# Interface edits in a nanobody designed against a PqqD family protein

The target was a PqqD family protein from unclassified Theionarchaea.

Target sequence: MRLFVVKTGGRTLRVRKEDFGCAILDRDLYVEGNETVYKVLELFSQGKTLEEAIHILAERENASPEEVRKDVLSLIKMFNDFGWFCEFTETEGE

Starting nanobody, numbered sequentially along the chain: QVQLVESGGGLVQAEGSLRLSCLVSGDAFEIALLGWYRQAPGKQREFVARILQDVLKGYADSVRGRFTISKDNSKKTLYLQMGSLQPEDTAVYYCRLEYLGVYWGQGTQVTVSS

Here is the predicted structure of the unmutated complex.
């Protein structure tokens, strides 16, 4: 069973793989994410940058980097709207 | 203008189940951060659950495993399925939408008798 930690924006996320995607503990908040959430969080846990994650996912999925970039950026916006990556959103919006 | 109308509250016995609905008017339903909050008499309003699109669902520790948040984009309706209800779940339940601003419903009363 794989469990990993993602540290971002002053948060510590504990992530576990699940059949539906992942379960995430953010202190007193229990979060369920889909498989794409899991894949992106795993790459962040390995210290990958946004661009590295896009490249790796495009190769793994045999998909165009442009399409993967769009999907990843949309997901990151959702993380920020959910309250996880405020600094990343500010960097992206500037 | 966004309007939220909750329904489905009522009186239920402990260990029972109830499903709340929140009908949302306006264009932001599919992309908004949607949630349920509750307020018991004499207490502060507290977070229960939230959902962002089909991607992320969050739950307060007190309700995880008992409550399930979901939505139906075609009906513009947010749901809260509440199971294993306890008297401590007694509260007014509010629907919340956040997208370029925060909007609340009027609330629906849930009363769990022992």

All structures and binding outcomes were computed predictions, not measurements.

## 1. L52K+D54S+L56T

L52K+D54S+L56T was predicted to weaken binding greatly, and the variant could not be placed reliably on the target. In the starting design, CDR2 residue Leu52 lay against target Met78, Asp81 and Phe82, while Leu56 nestled among target Val37, Phe79, Phe82 and Trp84. Binder Asp54 only grazed target Asn34. Charged and polar replacements for the leucines probably suited this largely nonpolar surface poorly.

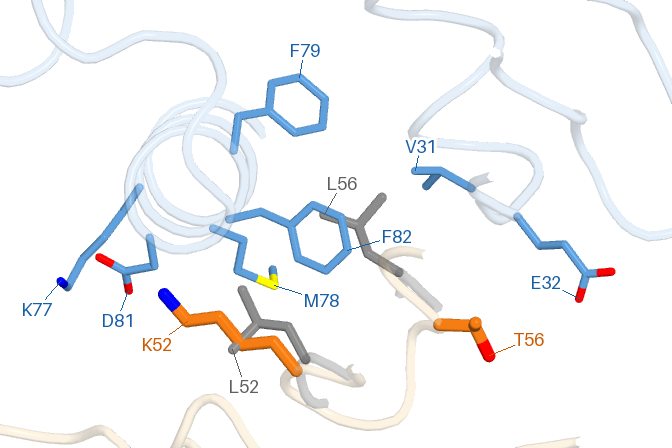
L56T and L52K are overlaid on the earlier pose near target Met78, Phe79 and Phe82, with old side chains gray, new ones orange and target residues blue. Only one of the repeated predictions is pictured each time, with dashes for its possible hydrogen bonds; the discussion ignores those that don't recur across predictions.

## 2. L52I+L56F+K57V

For L52I+L56F+K57V, the prediction was a large reduction in binding, with no dependable pose. Both leucine sites stayed hydrophobic, so shape may have mattered too. Binder Lys57 had formed a backbone hydrogen bond with target Glu32, which valine could in principle retain.

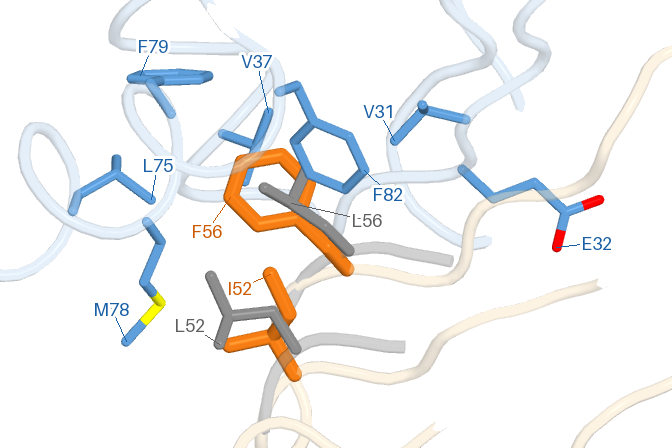
L56F and L52I are shown with target Val37, Met78, Phe79 and Phe82.

## 3. V55L+K57A+G58P

Once V55L+K57A+G58P was made, the predicted interaction was severely undermined and its geometry became uncertain. Binder Val55 and Lys57 had hydrogen-bonded through their backbones to target Asn34 and Glu32. Proline at the neighbouring position 58 would restrict the backbone and may have disturbed this pairing.

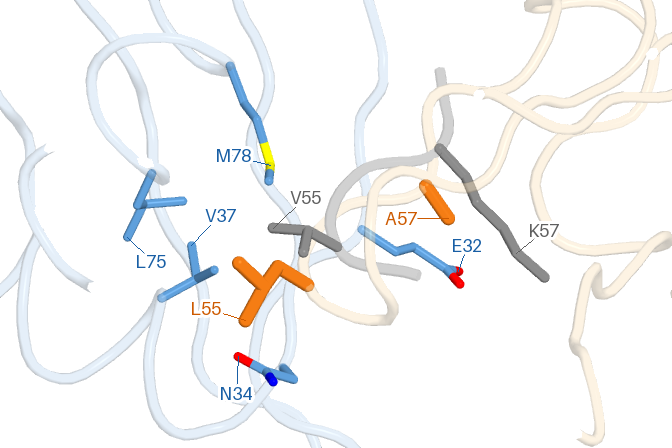
V55L and K57A are shown with target Glu32, Asn34 and Met78.

## 4. L33A+D54E+L56V

L33A+D54E+L56V sharply weakened predicted binding, leaving no credible pose. Leu33 in CDR1 and Leu56 in CDR2 had both touched target Phe82, and both were shortened. Valine plausibly reached less far into the hydrophobic patch, although its effect was not separated from the others.

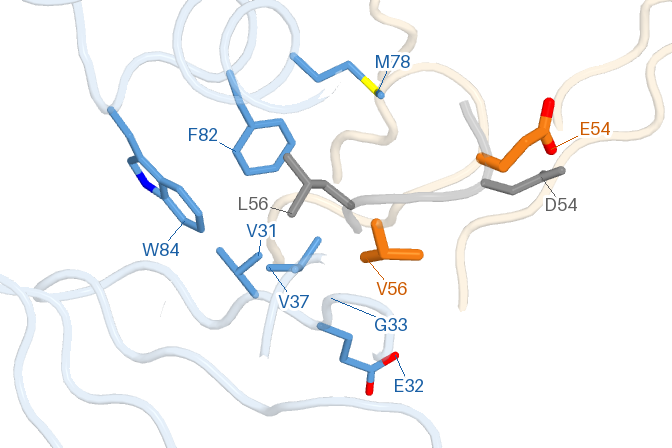
L56V and D54E are overlaid on the earlier pose near target Val37, Phe82 and Trp84.

## 5. L33N+R50N+K57E

The computed result for L33N+R50N+K57E was much weaker binding. Binder Asn33 exchanged contact with target Phe82 for contact with Met78 and a hydrogen bond to Asp81. Binder Asn50 lost the arginine's hydrogen bond to the Phe82 backbone. Binder Glu57 kept its backbone bond but sat near target Glu32, and binder Glu98 approached target Asp81, so repulsion between acids probably contributed.

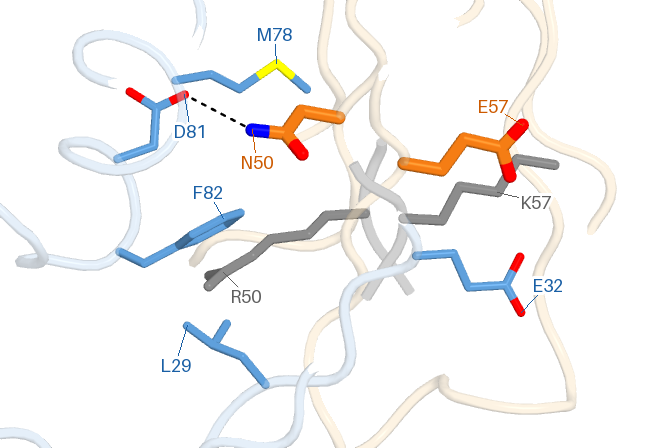
K57E and R50N are shown with target Glu32, Asp81 and Phe82.

## 6. L33D+R50M+L52T+Y59F

With L33D+R50M+L52T+Y59F in place, the modelled interaction was undermined. Binder Asp33 brought a like charge close to target Asp81, and Met50 could not donate the hydrogen bond to target Phe82. Binder Thr52 retained only target Met78, while Phe59 stayed on target Tyr30 but left Glu32. Repulsion and reduced packing may both have counted.

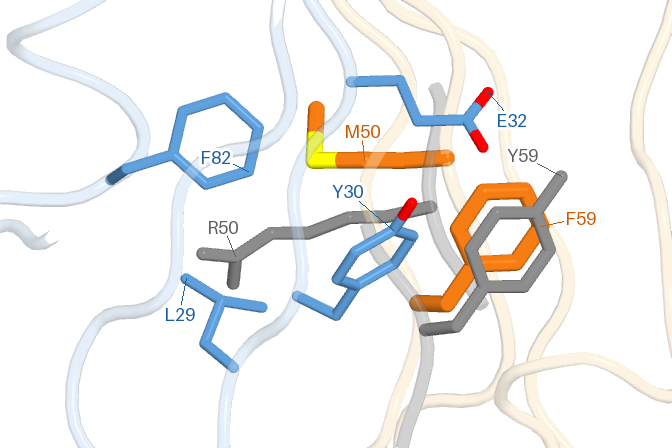
Y59F and R50M are shown with target Tyr30, Glu32 and Phe82.

## 7. R50K+L56F+Y59M

R50K+L56F+Y59M was predicted to weaken binding. Binder Lys50 preserved the arginine's contacts, and Phe56 extended the leucine's reach to target Leu75 and Met78. Binder Met59 kept its backbone bond and contact with target Tyr30 but lost Glu32. Broader contact at position 56 thus brought no net gain, perhaps because the ring fitted poorly or because the aromatic residue at 59 was missed.

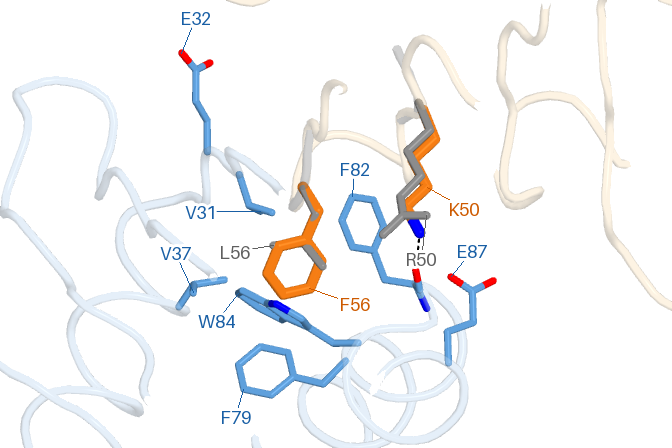
L56F and R50K are shown with target Val37, Phe79, Phe82 and Trp84.

## 8. R50K+L52I+Q53E+V102T

For R50K+L52I+Q53E+V102T, the prediction was enhanced binding, and the variant became the working design. Binder Lys50 still hydrogen-bonded to the backbone of target Phe82, Ile52 covered the same target residues as the leucine, and Glu53 rested on target Met78 as the glutamine had. Thr102 in CDR3 made no persistent contact. These unchanged contacts did not explain the gain.

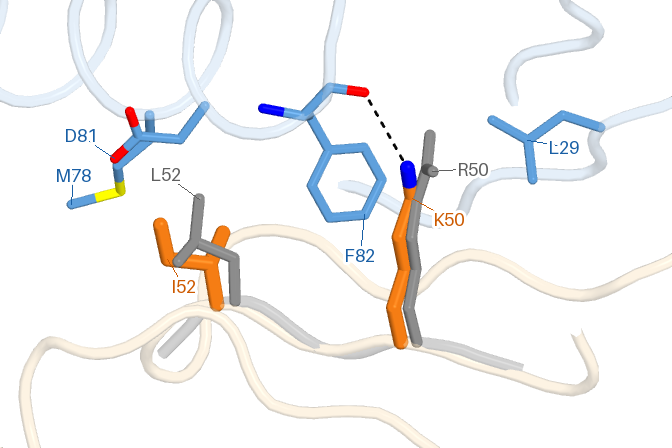
L52I and R50K are shown with target Met78, Asp81 and Phe82.

## 9. I52E+E53D+L56I

Once I52E+E53D+L56I was introduced, the predicted interaction was badly undermined and no pose could be trusted. Binder Glu52 put an acid where isoleucine had touched target Met78, Asp81 and Phe82, which probably disfavored both packing and electrostatics. Asp53 shortened a side chain that had met target Met78, and Ile56 altered the branching within the hydrophobic patch.

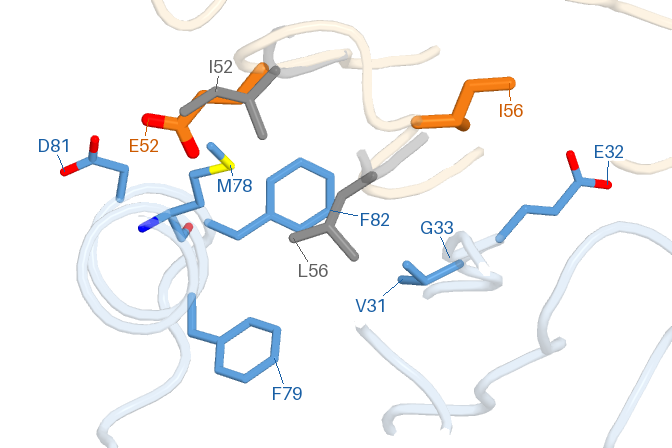
L56I and I52E are overlaid on the earlier pose near target Met78, Asp81 and Phe82.

## 10. K50L+E53F+L56V

K50L+E53F+L56V greatly weakened predicted binding, and the placement was unresolved. Binder Leu50 lacked the amine that had bonded to the backbone of target Phe82, Phe53 added bulk beside target Met78, and Val56 shortened the leucine. Nonpolar side chains alone were apparently insufficient.

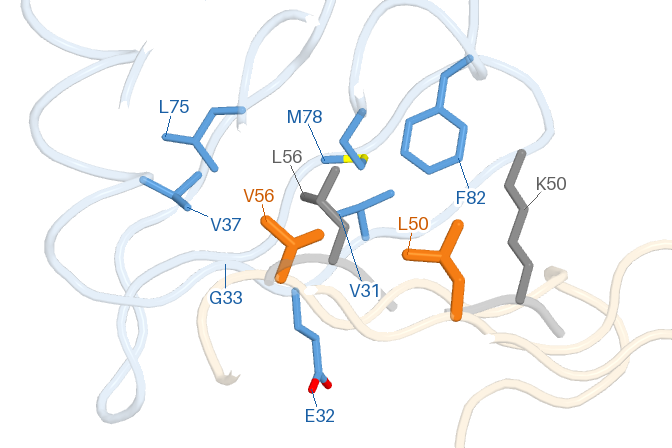
L56V and K50L are shown with target Val37, Met78 and Phe82.

## 11. L33I+L56Y+Y59W

The computed outcome of L33I+L56Y+Y59W was a steep fall in binding, without a reliable pose. Ile33 reshaped a binder contact with target Phe82, and Trp59 enlarged the ring beside target Tyr30. Binder Tyr56 introduced bulk and a hydroxyl into a nonpolar site, a plausible but unproven cause.

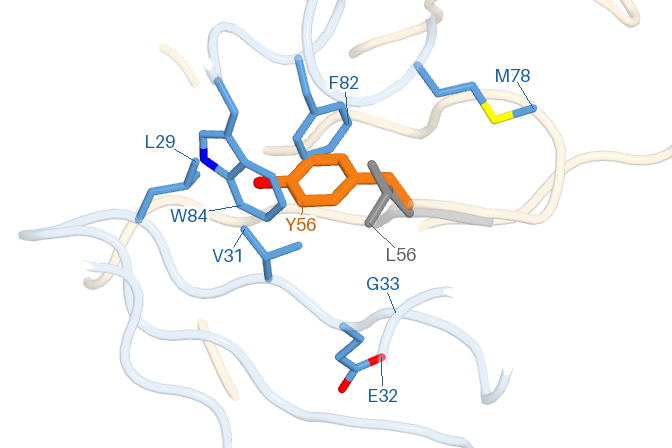
L56Y is overlaid on the earlier pose near target Val31, Met78, Phe82 and Trp84.

## 12. K50M+I52M+L56V+K57R

After K50M+I52M+L56V+K57R, the modelled interaction was heavily undermined and the binder's position was indeterminate. Binder Arg57 conserved the positive charge near target Glu32. However, Met50 removed the hydrogen-bond donor to target Phe82, while Met52 and Val56 reshaped the neighbouring hydrophobic contacts, and these changes seemed the likelier causes.

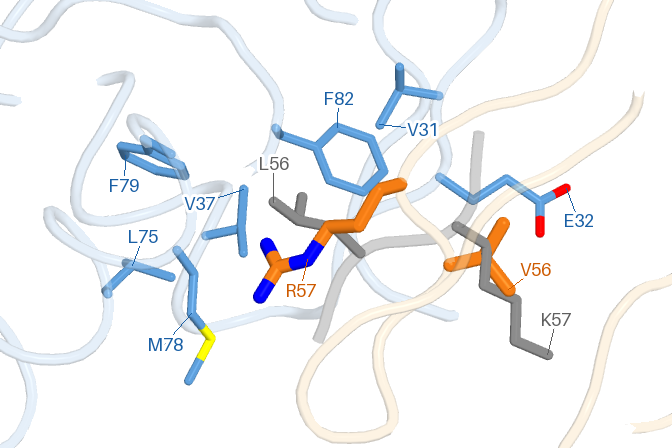
L56V and K57R are overlaid on the earlier pose near target Glu32, Val37 and Phe82.

## 13. I52Y+V55A+G58I

I52Y+V55A+G58I was predicted to weaken binding. Binder Tyr52 added a hydrogen bond to target Asp81, and Ile58 pressed against target Leu29, Val31 and Phe82, which glycine had only brushed. Binder Ala55 kept its backbone bond to target Asn34 but lost Met78. Binder Lys50 and Glu53 also lost packing against Phe82 and Met78, respectively, suggesting that added bulk displaced existing contacts.

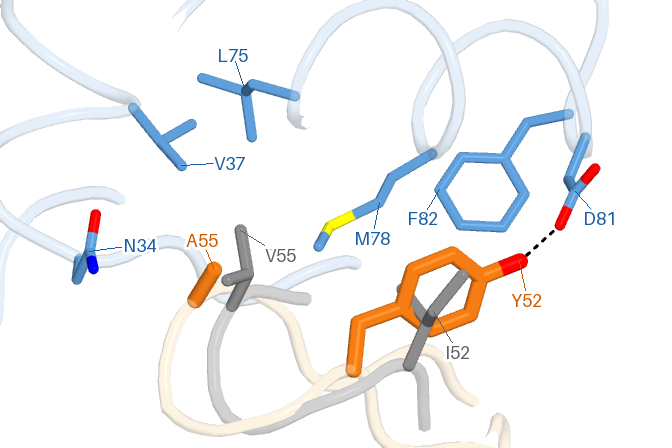
V55A and I52Y are shown with target Asn34, Met78, Asp81 and Phe82.

## 14. E30S+L33G+Y59W

For E30S+L33G+Y59W, the prediction was enhanced binding, and these edits entered the working design. Binder Trp59 kept the backbone bond and contact with target Tyr30 and also reached Glu32. Binder Gly33 gave up target Phe82, while position 30 remained out of contact. Binder Lys50 gained a salt bridge to target Asp81, and framework Asp61 met target Asp28. Any of these new contacts could have helped.

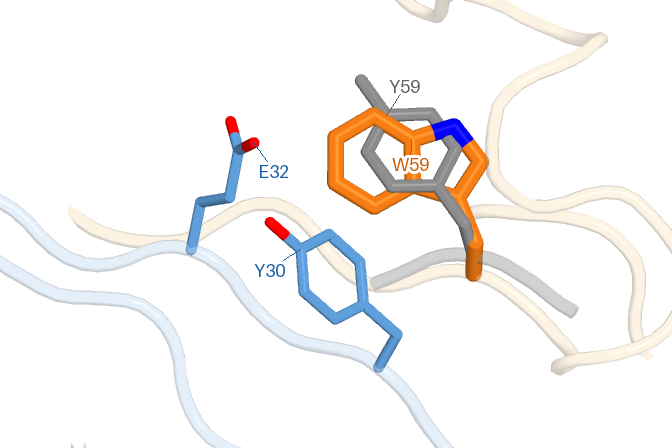
Y59W is shown with target Tyr30 and Glu32.

## 15. I52L+K57R+W59Y

Once I52L+K57R+W59Y was made, the predicted interaction was essentially preserved, and the working design was retained. Binder Leu52 matched the isoleucine's contacts, and Arg57 kept the backbone bond to target Glu32. Binder Tyr59 lost contact with Glu32, while Leu56 gained target Val31. These conservative edits were either individually minor or offset one another.

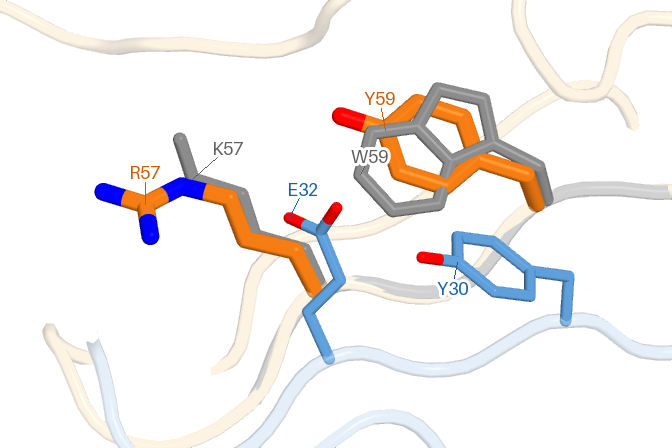
W59Y and K57R are shown with target Tyr30 and Glu32.

## 16. G33L+K57R+L100R

G33L+K57R+L100R strengthened predicted binding and was carried into the working design. Binder Arg57 now added a salt bridge to its backbone bond with target Glu32. The restored Leu33 touched target Asp81, whose salt bridge to binder Lys50 disappeared, and Arg100 in CDR3 made no lasting contact. The new bridge plausibly helped, but it had not formed in the preceding variant and so appeared to depend on context.

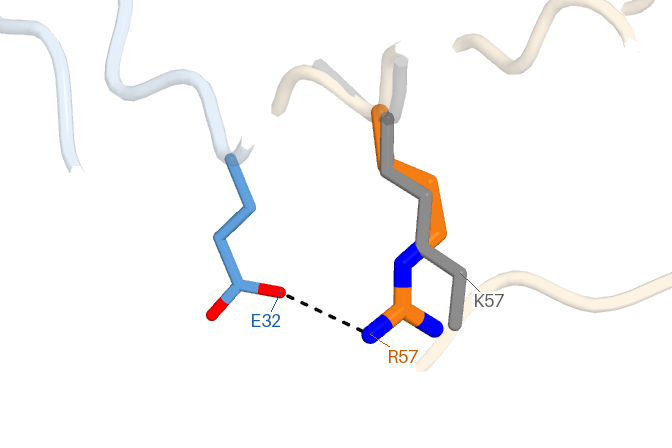
K57R is shown with target Glu32.

## 17. L33F+K50R+I52V+G58A

The computed result for L33F+K50R+I52V+G58A was a large reduction in binding. Binder Arg50 formed a salt bridge with target Asp81, Phe33 moved from Asp81 to Met78, and Val52 stayed on Met78. Binder Ala58 contacted target Val31 and Phe82, but Glu53 lost target Met78 and Leu56 lost target Phe79. As with isoleucine, a side chain at position 58 may have nudged CDR2 out of place.

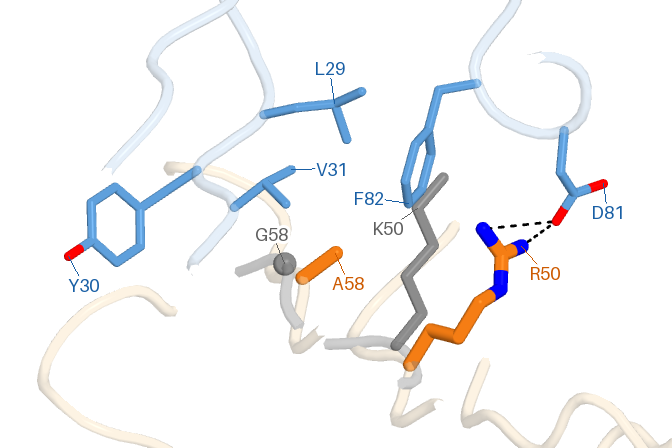
G58A and K50R are shown with target Val31, Asp81 and Phe82.

## 18. K50S+E53R+V55Y

With K50S+E53R+V55Y, the predicted interaction was severely undermined and no convincing pose emerged. Binder Ser50 was probably too short to maintain the lysine's contact with target Phe82. Arg53 reversed a charge and Tyr55 added a large ring, both at binder positions that had rested on target Met78.

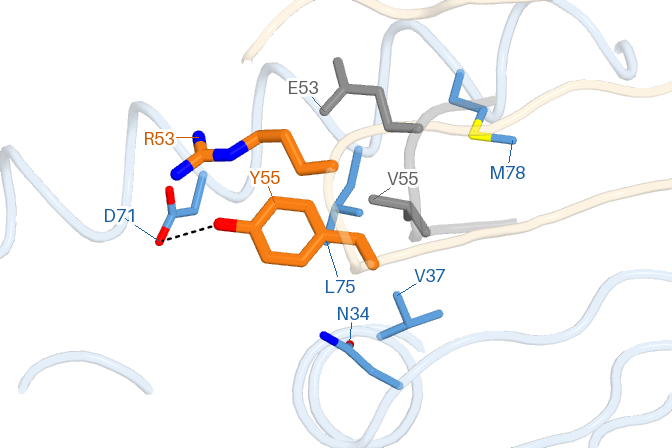
V55Y and E53R are shown with target Asn34, Leu75 and Met78.

## What the predictions favored

Variant 16 was the best overall, with a confidently modelled interface and far stronger predicted binding than the start. It carried E30S+R50K+L52I+Q53E+K57R+Y59W+L100R+V102T.

Final sequence: QVQLVESGGGLVQAEGSLRLSCLVSGDAFSIALLGWYRQAPGKQREFVAKIIEDVLRGWADSVRGRFTISKDNSKKTLYLQMGSLQPEDTAVYYCRLEYRGTYWGQGTQVTVSS

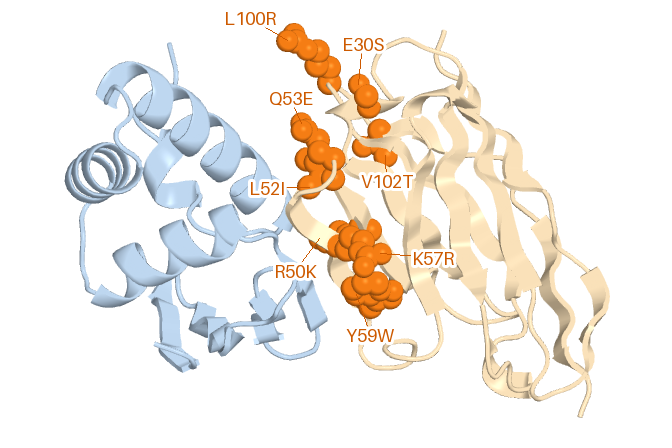
The final complex is shown with the target pale blue, the binder pale orange and side chains differing from the start as orange spheres.

Because edits always came in groups, preferences at single positions remained inferences. The predictions favored a CDR2-centred interface in which binder residues 55, 57 and 59, with framework Asp61, paired through their backbones with target Asn34, Glu32, Tyr30 and Asp28. Along this edge, they favored arginine or lysine at 57 opposite Glu32, and tryptophan or tyrosine at 59 against Tyr30. Framework Phe47 and Arg64, never edited, supported target Leu29 and Tyr30.

Against the target's helical patch of Val37, Met78, Phe79 and Phe82, the predictions favored leucine at binder position 56, since every variant replacing it fared worse. They also favored valine at 55, isoleucine or leucine at 52, and a long basic residue at 50, with lysine present in every improved design. Glutamate suited position 53, and position 33 accommodated leucine or glycine.

The features to avoid were acids facing target Glu32 or Asp81, short or uncharged residues at 50, and replacement of Gly58. Additional contacts did not help when the existing CDR2 packing was lost alongside them.